Mutations in a minibinder against LD40224p

The target is LD40224p, with the sequence: MPVVNVSAAEEYQKYINADKTTVALFAAEWAEQCGQVKDALEELAKITGEKLQFISLNAEQFPEISMKHQIEAVPTVIFFAKGSAVDRVDGVDIAAISAKSKKLAENASSAAATGQTLEERLKALINTAPLMIFMKGDRNGPRCGFSKQLIGIVNETNLPYETFDILGDEEVRQGLKTYSDWPTYPQVYVKGELIGGLDIIKELLANNELESTLKG

The starting binder is: DDDARTRETLAMLRRWLELGRENMGGKNSTKLLTRMADRKLAELSRFFKEKGIKNEALLNEFVQIKKEYKQYRKALKKKKKEMAKEEEKNQ

Co-folded model of the target and the binder:
């Protein structure tokens, strides 16, 4: 799979929280050596096939993400496994990037992914964005009436948000009910705290409290 | 057009300045952000010198943000010295 140029913070969060190990390049157009690293990642993507996901982020477009990861110079490559940074290479060190990528690809079939507990994964997913919604389907194609109504209401606020399609992950679907002690979907989280489902969101809208509550 | 790109660059610089101020002395490094800002300010300075000044409001905004970044870098340098002294005491 080729290196994906990330265009939104939501897209970045989906990649780093996926089961597949993600190799993320932080780059900038003014740093010539980033091109060498990106070319190396394109070759590694061919070698590792579907075992790794390669992404590239423009540091000028994503300063908050870069600061969160203590990026002090570009290029920097960070390796993510299920939401956690598990390794990194600062600067232009193609040999190190290649060796670490191949090792992680090799380990992908050895169940190295079992190092993160379900609870840790759920907490990471809840904190994917300040406004995070677990629903049936996605924002472009909700798969149930409750999820459709909720997304319609939230879209009217023009607030940024991320979604997780629980129909695509039965472990998350069942685990989150227990983790949050809330048995139904959709579920809306603000800054890691459960606000509620559709009925709570409707109540907040009726009381003119929705936007302030979703902002946190 | 040149004015649109200038406005976008100035907006980006203001966003970066706010982030730098919020993170000064915190856990997150501001080093890359500051370097990107310095580079972008230099680019705008060259742009205004080479192309001439056609929009007084944009030039005034650029002058103001340069001043704010100068103050920010001075504060950042002072903060780094203070943090180095505290690390020495905590050995």
């Amino acid at each position: 799979m080729p290196v994906v140029n990330v265009s939104a913070a939501e897209e970045y969060q989906k990649y780093i929280n996926a089961d597949k190990t993600t190799v993320a390049l932080f780059a900038a157009e003014w740093a010539e050596q980033c091109g060498q690293v990106k070319d190396a990642l394109e070759e590694l993507a061919k070698i590792t096939g579907e075992k790794l996901q390669f992404i590239s982020l423009n540091a000028e477009q994503f300063p908050e993400i870069s600061m969160k990861h203590q990026i002090e110079a570009v290029p920097t490559v960070i390796f993510f496994a299920k939401g956690s940074a598990v390794d990194r290479v600062d600067g232009v060190d193609i040999a190190a990037i290649s060796a670490k990528s191949k090792k992680l690809a090799e380990n992908a079939s050895s169940a190295a992914a079992t190092g993160q507990t379900l609870e840790e994964r759920l907490k990471a997913l809840i904190n994917t964005a300040p406004l995070m919604i677990f629903m049936k389907g996605d924002r472009n194609g909700p798969r149930c009436g409750f999820s459709k109504q909720l997304i319609g209401i939230v879209n009217e606020t023009n607030l940024p948000y991320e979604t997780f399609d629980i129909l695509g992950d039965e472990e998350v679907r069942q685990g989150l009910k227990t983790y949050s002690d809330w048995p139904t979907y959709p579920q809306v989280y603000v800054k890691g705290e459960l606000i509620g489902g559709l009925d709570i969101i409707k109540e907040l809208l009726a009381n003119n409290e929705l936007e302030s509550t979703l902002k946190g | 057009d040149d004015d649109a790109r200038t406005r976008e660059t100035l907006a980006m610089l203001r966003r970066w300045l706010e982030l730098g101020r919020e993170n000064m002395g915190g856990k997150n490094s501001t080093k890359l952000l500051t370097r990107m800002a310095d580079r972008k300010l230099a680019e705008l300075s060259r742009f205004f010198k080479e192309k001439g000044i056609k929009n007084e409001a944009l030039l005034n905004e650029f002058v103001q943000i340069k001043k704010e970044y100068k103050q920010y870098r001075k504060a950042l340098k002072k903060k780094k010295k203070e943090m180095a002294k505290e690390e020495e005491k905590n050995q």

All structures and binding effects described here are predicted by computation, and none has been measured.

Round 1. The mutation R39H replaces an arginine in the binder's second helix that rests against target W30. The result is a predicted gain, and H39 enters the parent sequence, the best design so far, on which each round builds. Histidine keeps the W30 contact, while binder L33 loses touch with target M67. A compact ring may suit the tryptophan better than a long, charged chain does.

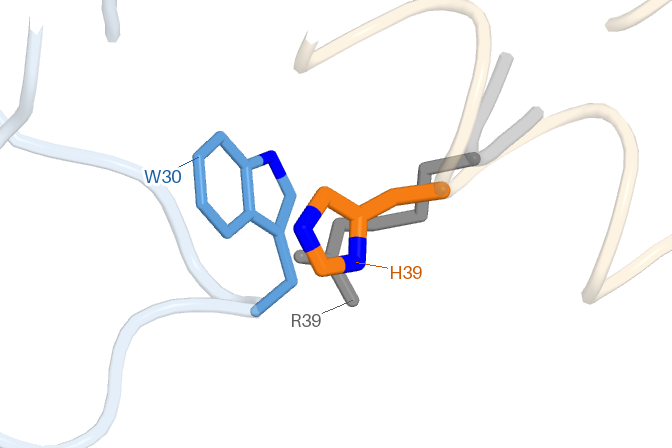
R39H beside target W30, with the old side chain gray, the new one orange and target residues blue. Throughout, dashed lines are the polar contacts of just the one model drawn; only those that persist from model to model count as bonds in the text.

Round 2. Binder R35, in the same helix, hydrogen bonds to the backbone of target E72, and R35E reverses its charge. This is expected to help and is carried forward. E35 gives up the bond and lies against target W30, suggesting that covering the tryptophan is worth more here.

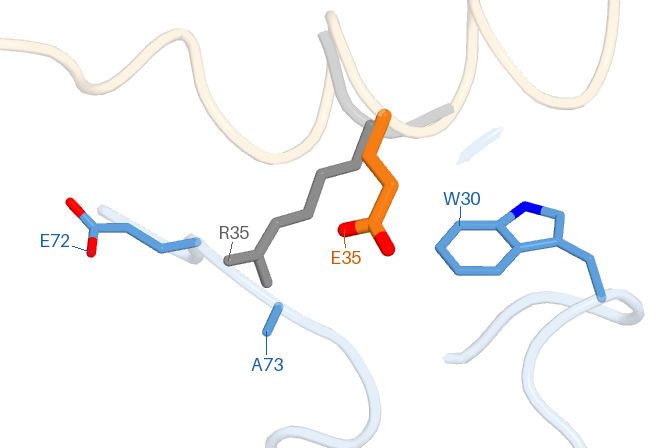
R35E with target W30, E72 and A73.

Round 3. L32A shortens a second-helix leucine that nestles among target W30, I71, E72, A73 and V74. The predicted loss is large, and the parent stands. The model can no longer place the binder reliably. Alanine's methyl group is probably too small to fill this largely nonpolar site.

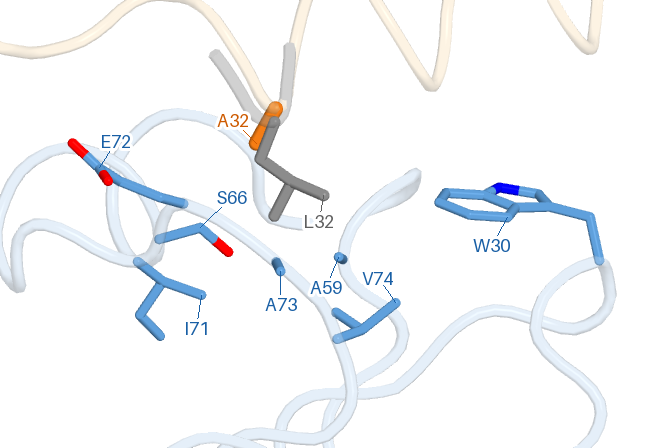
L32A laid onto the parent's pose, near target W30 and I71 through V74.

Round 4. K31E puts an acid in place of a second-helix lysine that leans on target E72. By the model, the variant is less likely to bind, so K31 stays. E31 still touches E72, making repulsion between like charges a plausible cause. Binder S29 also loses its hydrogen bond to E72 and settles against target Q70.

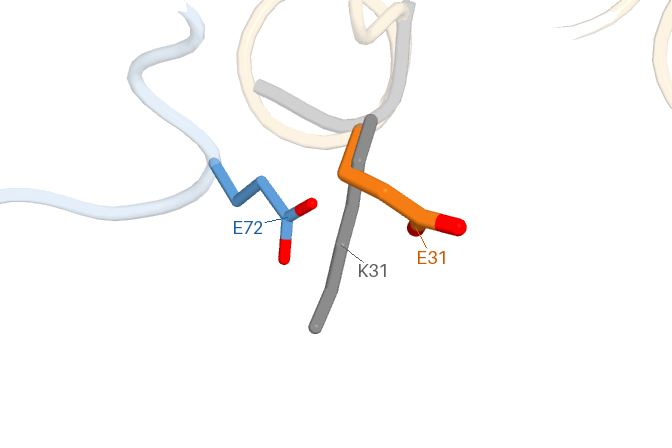
K31E next to target E72.

Round 5. In the binder's first helix, L19V trims a leucine that contacts target P63 and E64. A much weaker binder is expected, and the mutation is dropped. V19 meets target E64 and M67 but misses P63, while binder W16 gains a hydrogen bond to the backbone of target E60. Valine's shorter reach and poorer fit to a helix may both contribute.

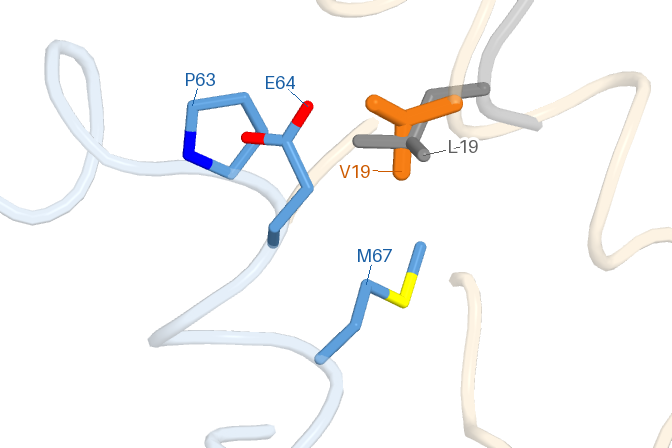
L19V with target P63, E64 and M67.

Round 6. W16N and N28Y are made together. Binder W16, in the first helix, covers target E60 and P63, while N28, in the binder's loop, touches target M67 and hydrogen bonds to Q70. The pair is expected to hurt greatly and is discarded. N16 retains only P63, Y28 lies against target M67 and K68, and binder S29 loses its backbone hydrogen bond to Q70. Either the missing aromatic surface or the broken bonds could be responsible.

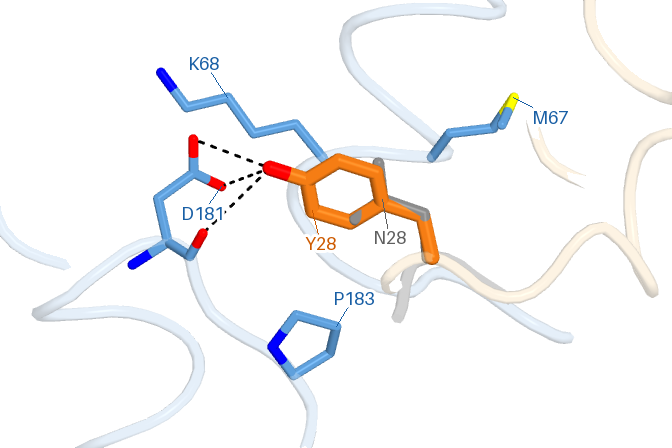
N28Y near target M67 and K68, with the old binder laid onto the new pose.

Round 7. L33V alters a second-helix leucine that, in the current parent, contacts target M67. A predicted loss follows, and leucine is retained. V33 only grazes M67. Binder M12 and W16 gain contacts, but S29 loses its hydrogen bonds to target Q70 and E72, and binder L32 parts from target V74. The shorter side chain seems to shift the interface unfavorably.

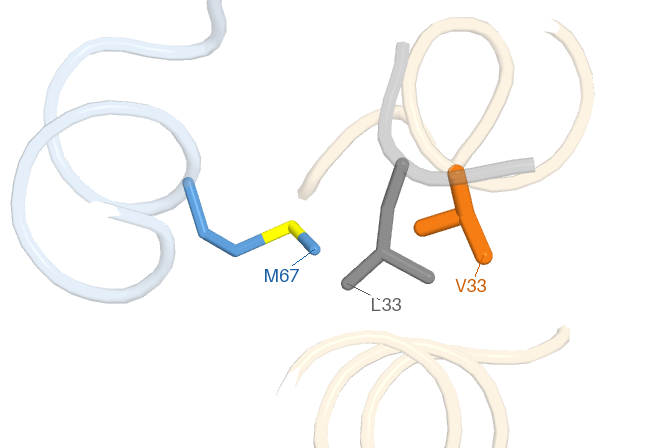
L33V beside target M67.

Round 8. K31R exchanges the binder lysine lying against target E72 for another positive residue. Predicted binding is essentially unchanged, and the parent keeps lysine. R31 adds a salt bridge to E72 while binder S29 loses its hydrogen bond there, so one interaction may simply replace the other.

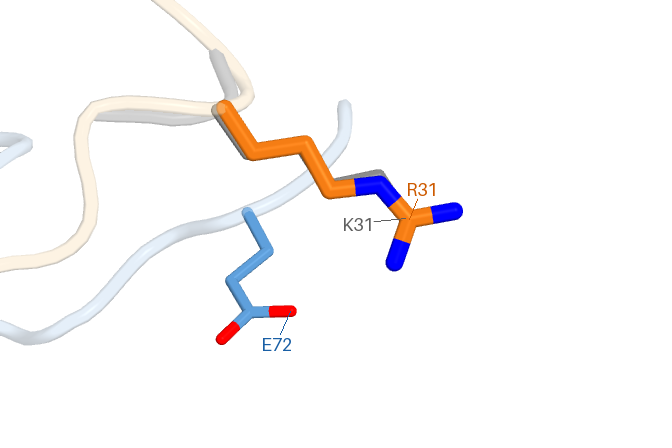
K31R next to target E72.

Round 9. Binder T30, a loop residue that only brushes target M67, undergoes the mutation T30K. This is expected to hurt and is not adopted. K30 makes no lasting contact with the target, and the contacts leave the loss unexplained.

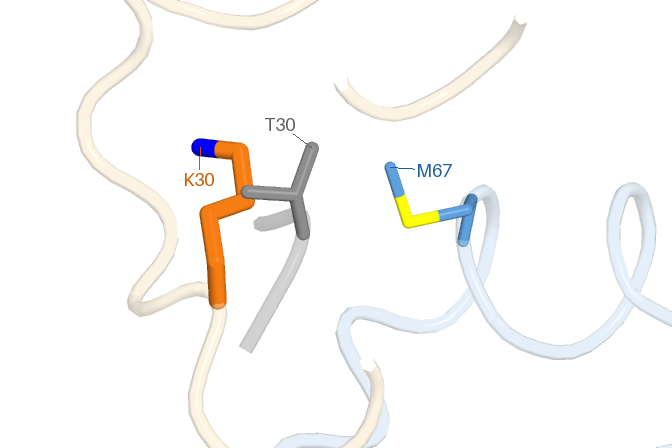
T30K near target M67.

Round 10. W16F changes the binder ring covering target E60 and P63, and F48L changes a second-helix residue with no stable target contact. The model finds the variant more likely to bind, and both mutations join the parent sequence. F16 holds E60 and P63, L48 stays off the target, and binder K40 now presses against E60, its salt-bridge partner. The smaller ring may fit more snugly, although F48L could contribute through the binder's fold.

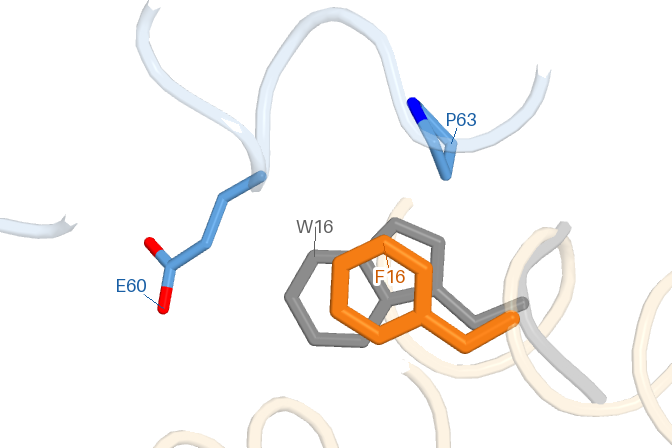
W16F with target E60 and P63, the old binder laid onto the new pose.

Round 11. R15P replaces a first-helix arginine that rests on target P63 and forms a salt bridge with E64. The outcome is a large predicted loss, leaving the parent as it is. P15 keeps neither interaction. Besides removing the charge pair, proline probably distorts the helix, since it lacks the backbone hydrogen needed for helical bonding.

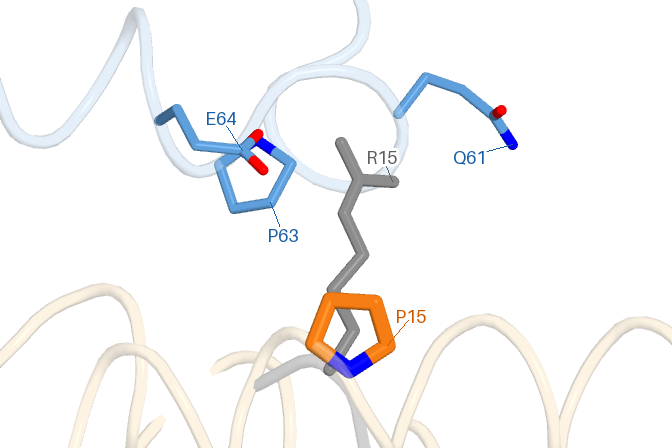
R15P with target Q61, P63 and E64.

Round 12. N23Y and N28V replace two binder asparagines, in the first helix and the loop. Both touch target M67, and N28 also hydrogen bonds to target Q70. This variant is expected to be a stronger binder and becomes the parent. Y23 lies on M67, V28 lies on Q70, and binder L32 gains a backbone-to-backbone hydrogen bond with target E72. Binder S29 loses its hydrogen bonds to Q70 and E72, and K31 leaves E72. Added nonpolar contact and the new bond may outweigh those losses, though neither mutation can be credited alone.

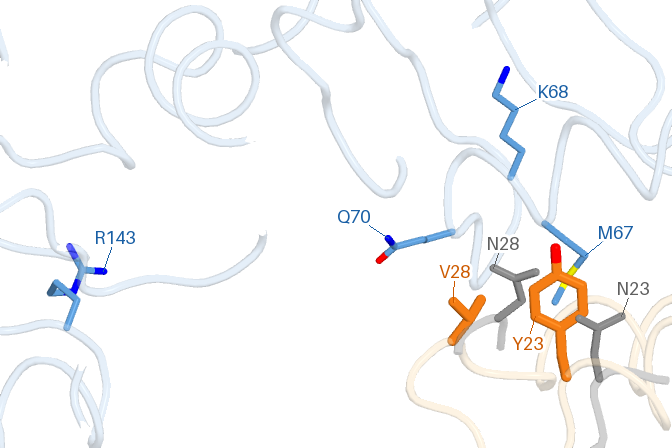
N23Y and N28V with target M67, K68 and Q70.

Round 13. Binder L32 now sits against target I71, E72 and A73, with its backbone bonded to E72, and L32Y makes it aromatic. Binding becomes far less likely, by the model, so leucine remains. No dependable bound arrangement emerges. Tyrosine may be too long and rigid for the site.

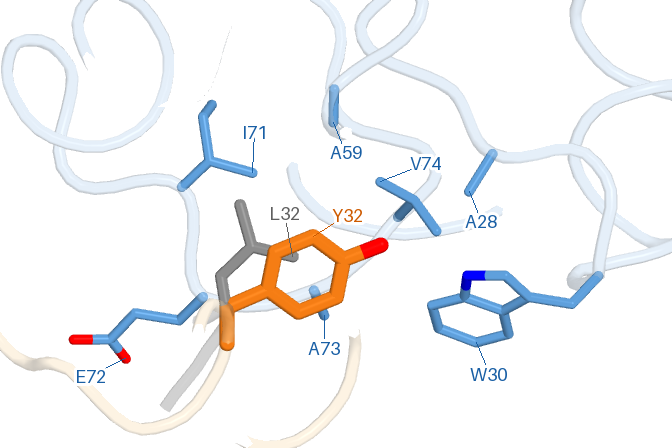
L32Y among target W30, A59 and I71 through V74.

Round 14. L33M and H39F change second-helix residues that touch target M67 and W30, respectively. Together they bring a large predicted loss, and neither is kept. Both new side chains retain those partners. Binder V28 gains contact with M67, and binder L32 reaches target W30 and V74 but loses its backbone bond to E72. That bond may matter, but the contacts do not clearly explain so large an effect or identify the mutation responsible.

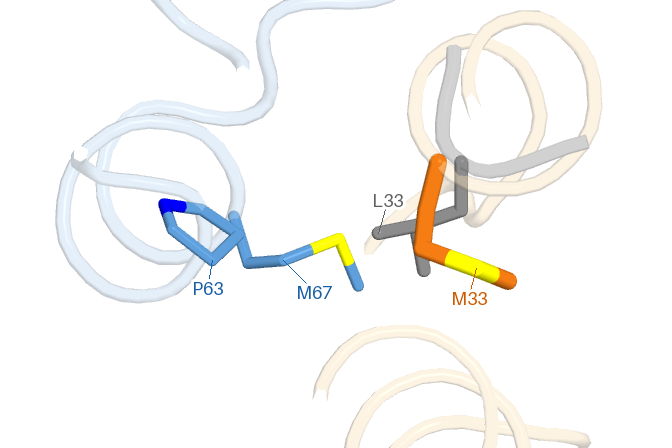
L33M with target P63 and M67.

Round 15. L32K introduces a charge where the binder's leucine meets target I71, E72 and A73. It is expected to hurt severely, and the parent is unchanged. The binder's position on the target becomes uncertain. Despite the nearby E72, burying a charge among nonpolar groups is probably costly.

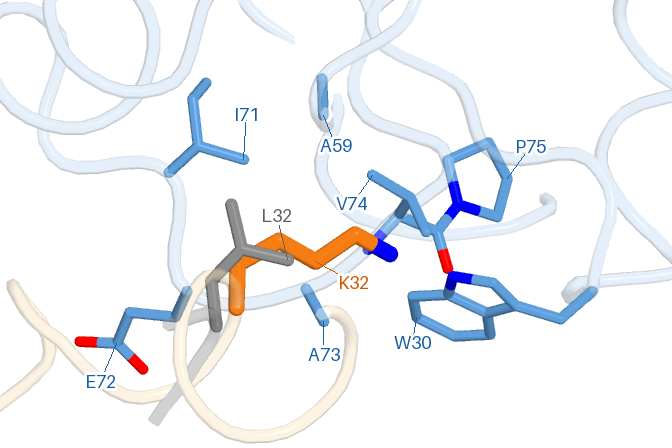
L32K laid onto the parent's pose, near target W30 and I71 through P75.

Round 16. Q91V changes the binder's C-terminal residue, which has no persistent contact with the target. The prediction stays about level, and glutamine is kept. V91 likewise finds no regular partner, consistent with a position outside the interface.

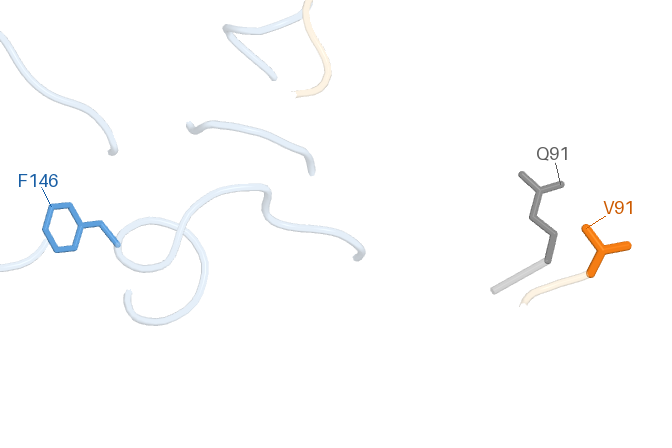
Q91V with target F146.

Round 17. S29Y enlarges a serine in the binder's loop that rests against target E72. The variant is expected to be a far weaker binder and is set aside. Y29 leaves E72 to touch and hydrogen bond with target Q70. The bulky ring may disturb how the loop sits, at a cost the new bond cannot repay.

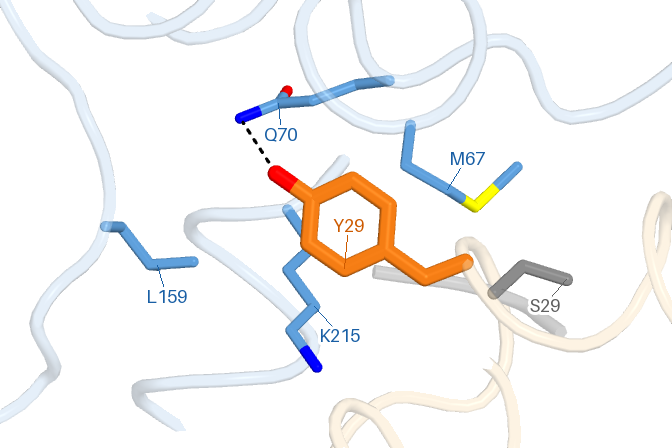
S29Y near target M67 and Q70, with the old binder laid onto the new pose.

The best design overall is the parent from round 12, which carries W16F, N23Y, N28V, R35E, R39H and F48L. It shows a large predicted gain over the start, and its interface is modelled with confidence.

Its sequence is: DDDARTRETLAMLRRFLELGREYMGGKVSTKLLTEMADHKLAELSRFLKEKGIKNEALLNEFVQIKKEYKQYRKALKKKKKEMAKEEEKNQ

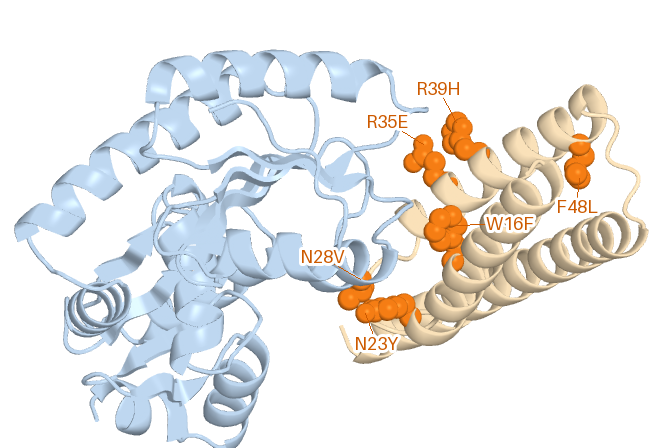
The whole final complex, with the target pale blue, the binder pale orange and side chains that differ from the start as orange spheres.

The predictions favor a binder that covers the target's helix from P63 to M67 and the loops beside it. They particularly favor leucine at binder position 32, against target I71, E72 and A73, where smaller, aromatic and charged replacements all bring large predicted losses. In the binder's first helix, they favor arginine at 15 to pair with target E64, leucine at 19 to reach P63, and an aromatic ring at 16 over E60 and P63, although position 16 is tested only in paired mutations.

Around target M67 and Q70, the model prefers binder L33 and the combination of Y23 and V28. Beside target W30, it prefers binder E35 and H39 to arginines. Binder M12, M36 and K40 complete the interface around target E60, but their preferences are untested.

The predictions argue against proline at binder position 15, valine at 19 or 33, tyrosine at 29, lysine at 30, and an acid at 31 facing target E72. They also give no automatic reward for a new salt bridge or hydrogen bond, whose value appears to depend on the contacts it displaces.